Researcher: The target is subunit IIA of a PTS sugar transporter from Collinsella, and the site spans helices, glycine-rich loops and a strand histidine. Our binder is a nanobody, numbered sequentially along its chain.

Target: MRYLVLVSHGTLAQGVHSVLKMLMGENPLVLSTSLEDGMGADAFTERFRETVSVVGEGDEVVLLGDIVGGSPLTLSMNVLQERGLLSSAIVFGGMSLPMAIAALMKLDAEDPADIRAEIANEGRAGVRELEVSDTDEDEDEDL

Starting nanobody: QVQLVESGGGLVQPGRSLRLSCAASGYTLSIAAMAWYRQAPGKQRELVASIYSDGLTDYADSVKGRFTISRDNGKNTVYLQMNSLKPEDTAVYYCNVRDTDYWGQGTQVTVSS

The predicted pose of the binder on its target:
């Protein structure tokens, strides 16, 4: 089985998880946890171990964290390493809702490359400045 | 238990170089984001350099071009090469697993004529 695991500072991961539930329904393959304010690295590590305790030896992980190089992500990677799950894992930082949706939509894909591509493409496509215009609304009929 | 041990500090003249080492045990540095911080007397601890698991690096403006962070995964060790040292670089230098409470005890660097 392949699991989607969301980690963050504060409740961001749970917030993203709640939107996945709203848009795509409950899914037992989606897990989330967080580093709370004042929580040390050991405490988060133990919380993450508990969160992924349902992940078995033959299973795979897609791990999304809020910040590249942030401790929720790197401590989680260390736990996956200990479990022998990191070498087959797909890992992204900079988690956004479009990335999480893409990951869940492709979670059962045979080729991990399809999952990686969808997450990266949807994440990048979701980050764009919308033009705010105060120009005339004369619509050009001739184009 | 996670242990970070810095070494390589010392007293040097301005313009000279030092190489700091941070050896880790109980933690795999190849998947970590590692950082060097420094704290001068009477000042707040400040970030000097970071290295991420994919090899990307970041530097404080005050050291950019003079300092280089690197990693040897085989030795589970992070380095800070400090070139063209200035008196302003005088501080205790700390190794840190970035964004965690895992810190070394520090190594003193003194740049003085």
């Amino acid at each position: 089985m392949r699991y989607l695991v969301l980690v963050s500072h504060g409740t961001l991961a749970q917030g993203v998880h709640s939107v996945l539930k709203m848009l795509m329904g409950e899914n037992p393959l989606v897990l989330s946890t967080s580093l709370e304010d004042g929580m040390g690295a050991d405490a988060f590590t133990e919380r993450f171990r508990e969160t992924v305790s349902v992940v078995g030896e033959g299973d795979e992980v897609v791990l999304l964290g809020d910040i590249v190089g942030g401790s929720p992500l790197t401590l989680s990677m260390n736990v996956l390493q200990e479990r022998g799950l990191l070498s087959s894992a797909i890992v992204f930082g900079g988690m956004s809702l479009p990335m999480a949706i893409a990951a869940l939509m492709k979670l059962d894909a045979e080729d991990p490359a399809d999952i990686r591509a969808e997450i990266a493409n949807e994440g990048r496509a979701g980050v764009r400045e919308l033009e705010v215009s105060d120009t005339d609304e004369d619509e050009d009929e001739d184009l | 238990q996670v242990q970070l041990v810095e070494s390589g500090g010392g007293l040097v003249q301005p313009g000279r170089s030092l190489r700091l080492s941070c050896a880790a045990s109980g933690y795999t540095l190849s998947i970590a984001a590692m950082a060097w911080y420094r704290q001068a007397p009477g000042k707040q601890r400040e970030l000097v350099a970071s290295i991420y698991s994919d090899g990307l690096t970041d530097y404080a403006d005050s050291v950019k071009g003079r300092f280089t962070i690197s990693r040897d995964n085989g030795k589970n060790t992070v380095y800070l090469q400090m070139n063209s040292l200035k008196p302003e670089d005088t501080a205790v230098y700390y190794c840190n697993v970035r964004d965690t409470d895992y810190w070394g005890q520090g190594t003193q660097v003194t740049v003085s004529s």

Modeller: Every structure and binding verdict here is computed, not measured. Each variant is compared with the template, the best design so far. Changed residues are always the nanobody's, and their partners the target's.

Researcher: Take alanine in place of Ile31 and glutamine in place of Asp99. Ile31, in CDR1, rests against Met77, Asn78 and Leu86; Asp99, in CDR3, hydrogen-bonds to His9 and Ser71. Would these raise or lower binding?

Modeller: Lower it sharply, most likely. No reliable pose emerges. Alanine offers less hydrophobic surface and glutamine lacks aspartate's charge, so either could be responsible.

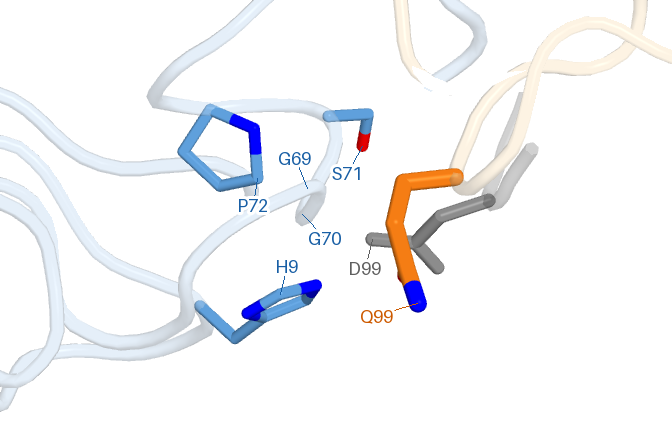
Glutamine in place of Asp99 near target His9 and Ser71, with old side chains gray, new ones orange and target residues blue. Throughout, dashed lines are the polar contacts of just the one model drawn; the discussion ignores those that don't recur across predictions.

Researcher: Predict how affinity shifts with leucine in place of Ile31 and tyrosine in place of Asp99, which have those same partners.

Modeller: Steeply downward, in the prediction, with no dependable placement. A bulky ring probably cannot reproduce the short carboxylate's hydrogen bonds, though leucine may contribute.

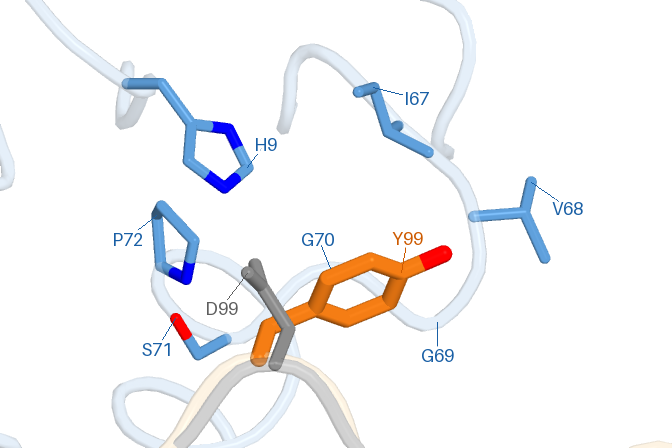
Tyrosine in place of Asp99, near target His9 and Ser71.

Researcher: What verdict would you give leucine in place of Ile31 with methionine in place of Thr100, which touches Ala41 and Leu75?

Modeller: Strongly unfavourable; predicted binding falls and the docking is uncertain. Both changes remove a side chain branched near the backbone, so shape may matter beyond hydrophobicity.

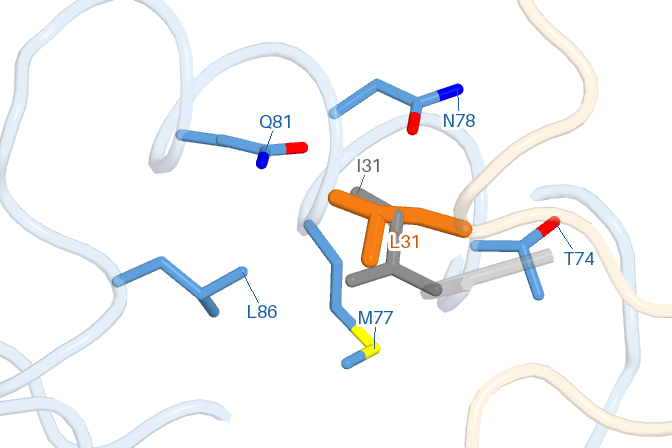
Leucine in place of Ile31, near target Met77, Asn78 and Leu86.

Researcher: Next come asparagine in place of Tyr27, which lies against Leu75 and Asn78, and glutamate in place of Asp99, the partner of His9 and Ser71. True or false: this variant binds less tightly.

Modeller: True, far less tightly by prediction, and without a trustworthy pose. Glutamate keeps the charge but may overreach, while asparagine gives up the ring covering Leu75.

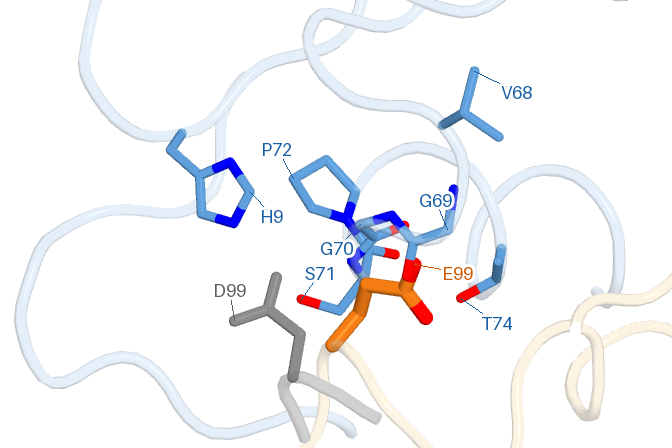
Glutamate in place of Asp99, near target His9 and Ser71.

Researcher: At the same positions, how do phenylalanine in place of Tyr27 and histidine in place of Asp99 look?

Modeller: Very poor; modelled binding deteriorates and no clear arrangement appears. Keeping a ring at 27 is not enough here. Losing the carboxylate or the hydroxyl could explain it.

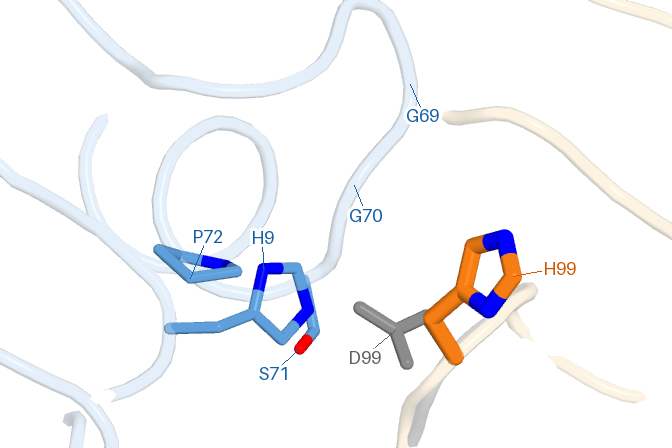
Histidine in place of Asp99, near target His9 and Ser71.

Researcher: Consider glutamate in place of Tyr27, Leu75's neighbour, and aspartate in place of Tyr52, which contacts Val68 and Gly69 from CDR2. Would they raise or lower binding?

Modeller: Lower it greatly, most likely. The complex cannot be placed with confidence. Two rings become acids beside nonpolar groups, where shedding water is probably costly.

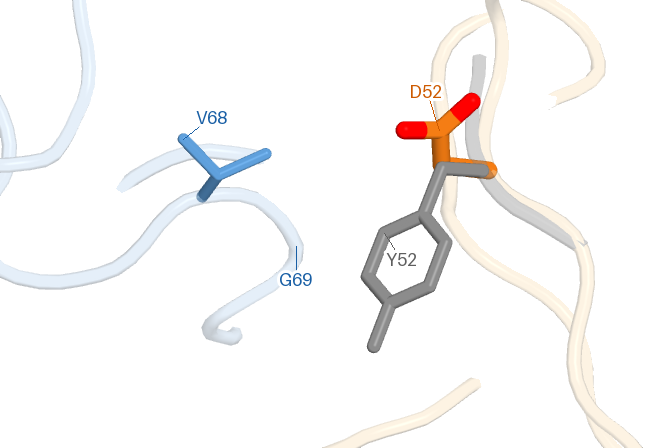
Aspartate in place of Tyr52, near target Val68 and Gly69.

Researcher: Which way does affinity move with tyrosine in place of Ala33, which touches Gly69, and glutamine in place of Asp99, which bonds to His9 and Ser71?

Modeller: Far downward, by prediction, with no credible pose. Losing the aspartate's hydrogen bonds may suffice, so this says little about tyrosine at 33.

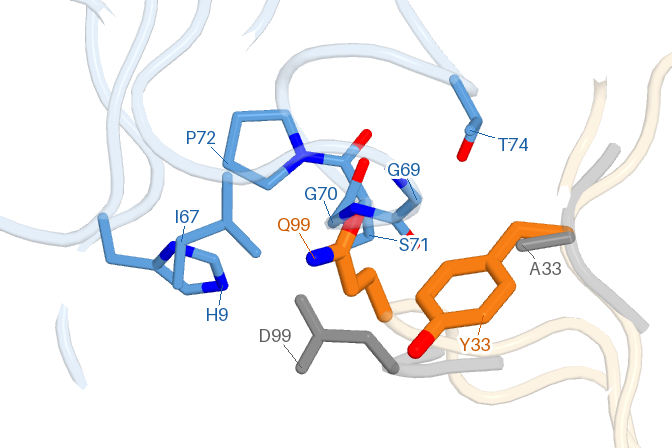
Glutamine in place of Asp99 and tyrosine in place of Ala33, near target His9, Gly69 and Ser71.

Researcher: Your verdict on arginine in place of Tyr27 and tyrosine in place of Asp101? Tyr27 covers Leu75; Asp101 touches Gly40 and hydrogen-bonds to Ala41's backbone.

Modeller: Very unfavourable; expected binding drops and the pose is unresolved. Arginine may suit the leucine surface poorly, and tyrosine may forfeit the backbone bond.

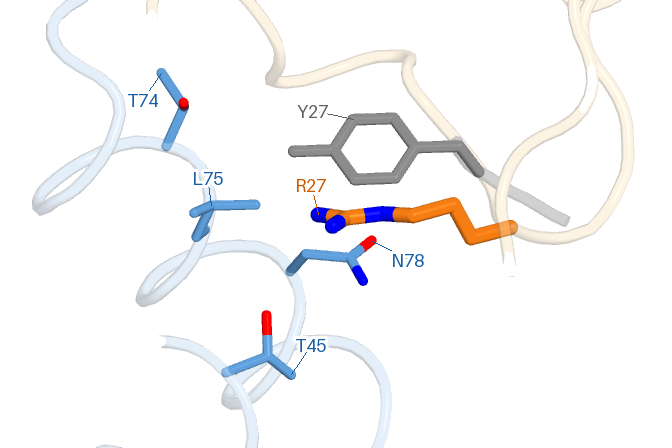
Arginine in place of Tyr27, near target Leu75 and Asn78.

Researcher: Now take lysine in place of Thr100 and threonine in place of Asp101, both contacts of Ala41. True or false: binding weakens.

Modeller: True, and heavily, in the model. No firm docking results. Lysine could bring charge against Ala41 and Leu75, while threonine may miss the bond that aspartate makes.

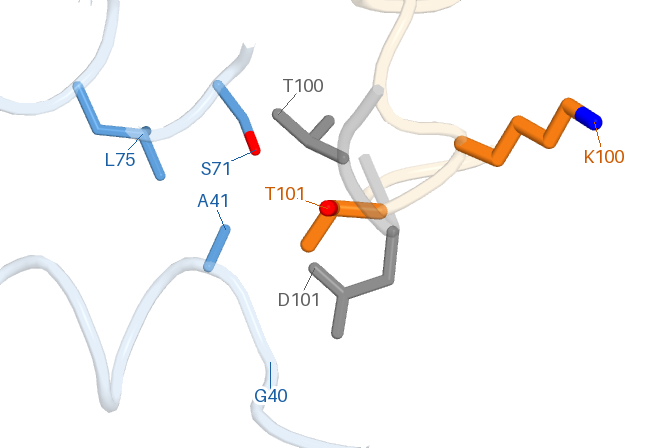
Lysine in place of Thr100 and threonine in place of Asp101, near target Gly40, Ala41 and Leu75.

Researcher: How do glutamine in place of Arg98 and glutamine in place of Asp99 look? Arg98 only grazes Gly69 and Ser71, while Asp99 bonds to His9 and Ser71.

Modeller: Unremarkable, with predicted binding about unchanged, so the template stays. The nanobody sits differently, however: Gln98 meets Thr74, and Gln99 touches Met77 and hydrogen-bonds to Asn78. These helix contacts may compensate for the lost ones.

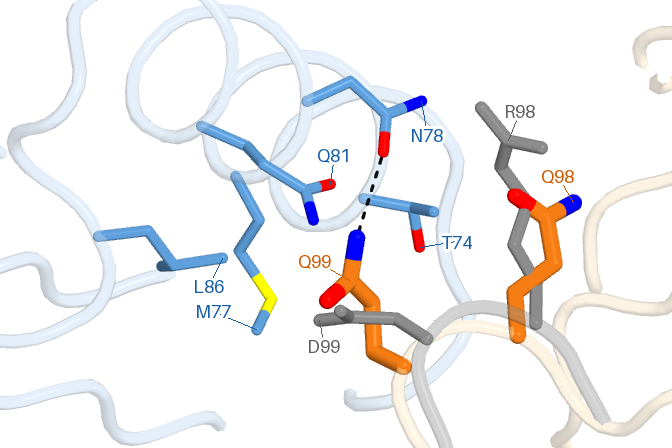
Glutamine in place of both Arg98 and Asp99, near target Thr74, Met77 and Asn78.

Researcher: Would leucine in place of Asp101 and valine in place of Tyr102 raise or lower binding? Asp101 bonds to Ala41's backbone; Tyr102 touches Ala41 and hydrogen-bonds to Asp42.

Modeller: Lower it considerably, most likely, leaving no convincing pose. Neither new side chain can hydrogen-bond, which probably loosens this end of the interface.

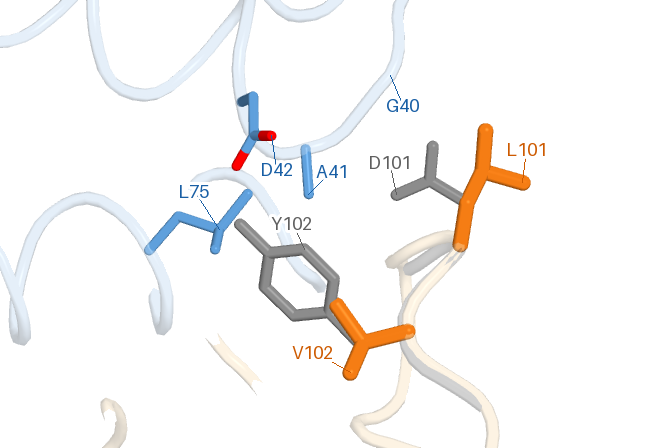
Leucine in place of Asp101 and valine in place of Tyr102, near target Ala41 and Asp42.

Researcher: Predict the shift for valine in place of Ile31, which contacts Met77, Asn78 and Leu86, and valine in place of Arg98, which skims Gly69 and Ser71.

Modeller: Upward; affinity likely rises, and this becomes the template. Val31 keeps Met77 and Asn78 but loses Leu86, and Val98 still makes little contact. The nanobody's Tyr27 gains a hydrogen bond to Thr74's backbone, and its Thr28 backbone gains one to Asn78. Perhaps the smaller side chains let CDR1 settle better, but neither change can be credited alone.

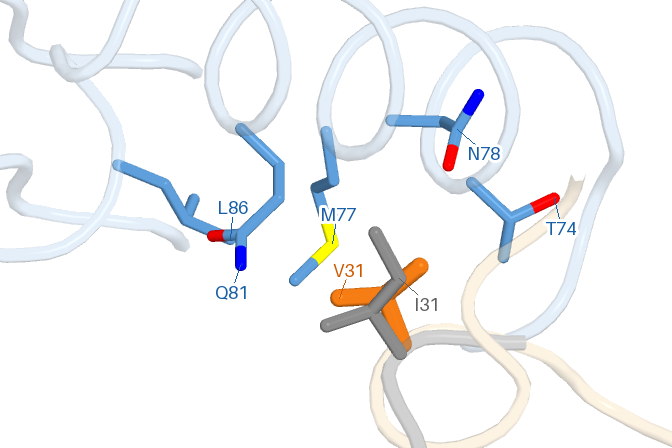
Valine in place of Ile31, near target Met77, Asn78 and Leu86.

Researcher: What verdict for glutamine in place of Ala33, beside Gly69, and tyrosine in place of Thr100, beside Ala41 and Leu75?

Modeller: Strongly unfavourable in the prediction, with no settled pose. Thr100 may occupy a space too tight for a ring; glutamine's share is unknown.

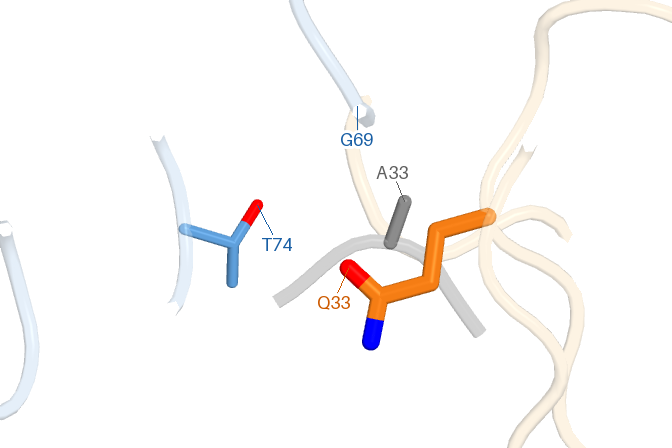
Glutamine in place of Ala33, near target Gly69 and Thr74.

Researcher: Take asparagine in place of Tyr27, which now bonds to Thr74 as well as covering Leu75 and Asn78, and lysine in place of Asp99, the partner of His9 and Ser71. True or false: binding weakens.

Modeller: True, it is predicted to bind less tightly. In a changed pose, Asn27 has no lasting contact, while Lys99 lies against Met77 and Leu86 and hydrogen-bonds to Asn78 and Gln81. That apparently fails to repay the losses.

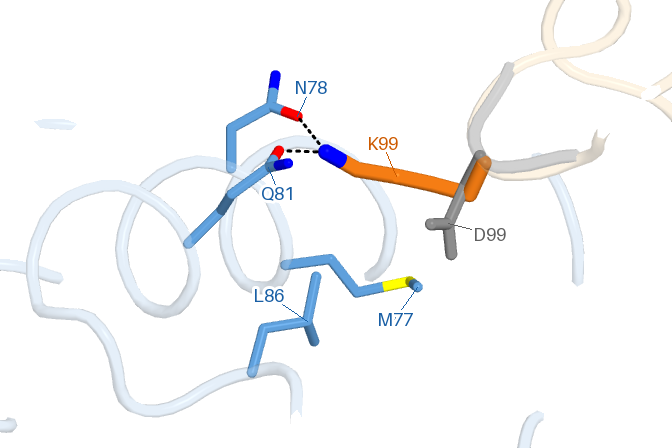
Lysine in place of Asp99, near target Met77, Asn78, Gln81 and Leu86.

Researcher: How do phenylalanine in place of Tyr27 and glycine in place of Tyr102 look? The tyrosines hydrogen-bond to Thr74 and Asp42, respectively.

Modeller: Very poor; computed binding deteriorates. The pose shifts, and neither new residue holds a consistent contact. Losing both hydroxyls and one ring plausibly releases two separate holds.

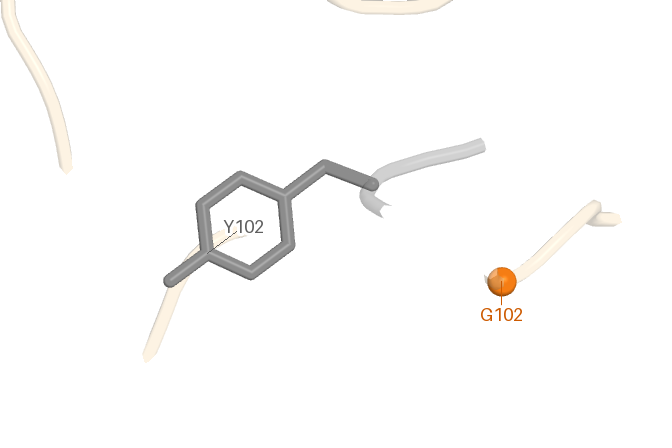
Glycine in place of Tyr102, with no target residue near enough to draw.

Researcher: Would tyrosine in place of Ala33, touching Gly69, and phenylalanine in place of Tyr52, touching Val68 and Gly69, raise or lower binding?

Modeller: Raise it, most likely, so both carry forward. Each keeps its partners, and the nanobody's Val31 gains Leu86. Glycine leaves its backbone exposed, so two rings may cover this loop well, although the contacts don't show which change helps. Tyr33's earlier loss came with Asp99 replaced.

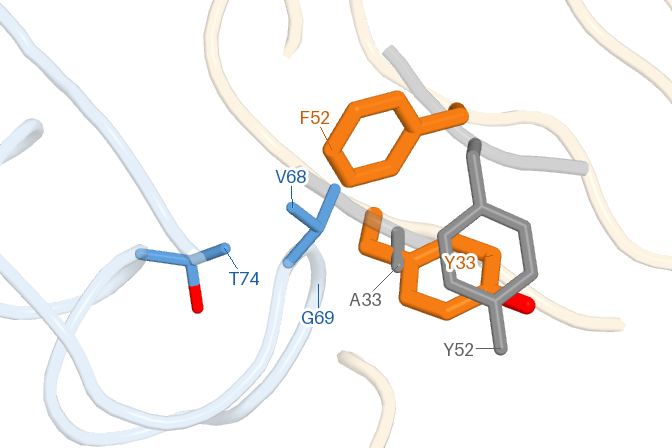
Phenylalanine in place of Tyr52 and tyrosine in place of Ala33, near target Val68 and Gly69.

Researcher: Which design comes out best?

Modeller: That last variant, carrying Val31, Tyr33, Phe52 and Val98. It has a confidently modelled interface and is predicted to bind far better than the start.

Final nanobody: QVQLVESGGGLVQPGRSLRLSCAASGYTLSVAYMAWYRQAPGKQRELVASIFSDGLTDYADSVKGRFTISRDNGKNTVYLQMNSLKPEDTAVYYCNVVDTDYWGQGTQVTVSS

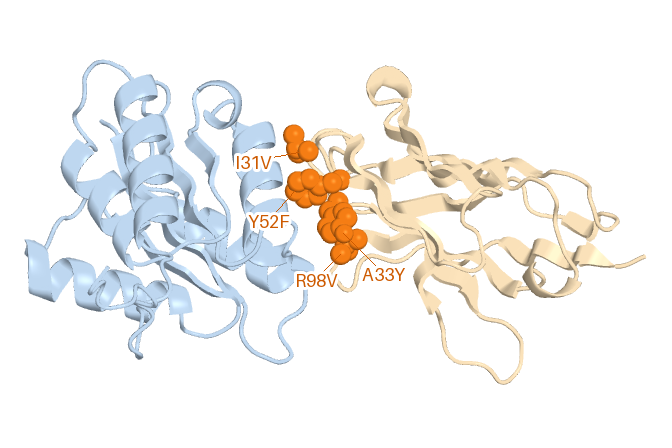
The final complex, with the target pale blue, the nanobody pale orange and its changed side chains as orange spheres.

Researcher: What does this target want from a binder?

Modeller: The predictions favour short, polar Asp99 for the target's His9 and Ser71, compact Thr100 against Ala41 and Leu75, Asp101 for Ala41's backbone and Tyr102 for Asp42. Along the target's helix, they favour Tyr27 over Leu75 and Asn78, a backbone bond from Thr28 to Asn78, and small, branched Val31 by Leu86. The target's Val68 and Gly69 appear to suit rings at 33 and 52, while 98 can be valine.

They discourage charges at 27 or 52, bulk at 100, and stripping hydrogen-bonding groups from 101 and 102. Replacing Asp99 at best breaks even, in another pose. Because every change comes paired, each single-position preference remains an inference.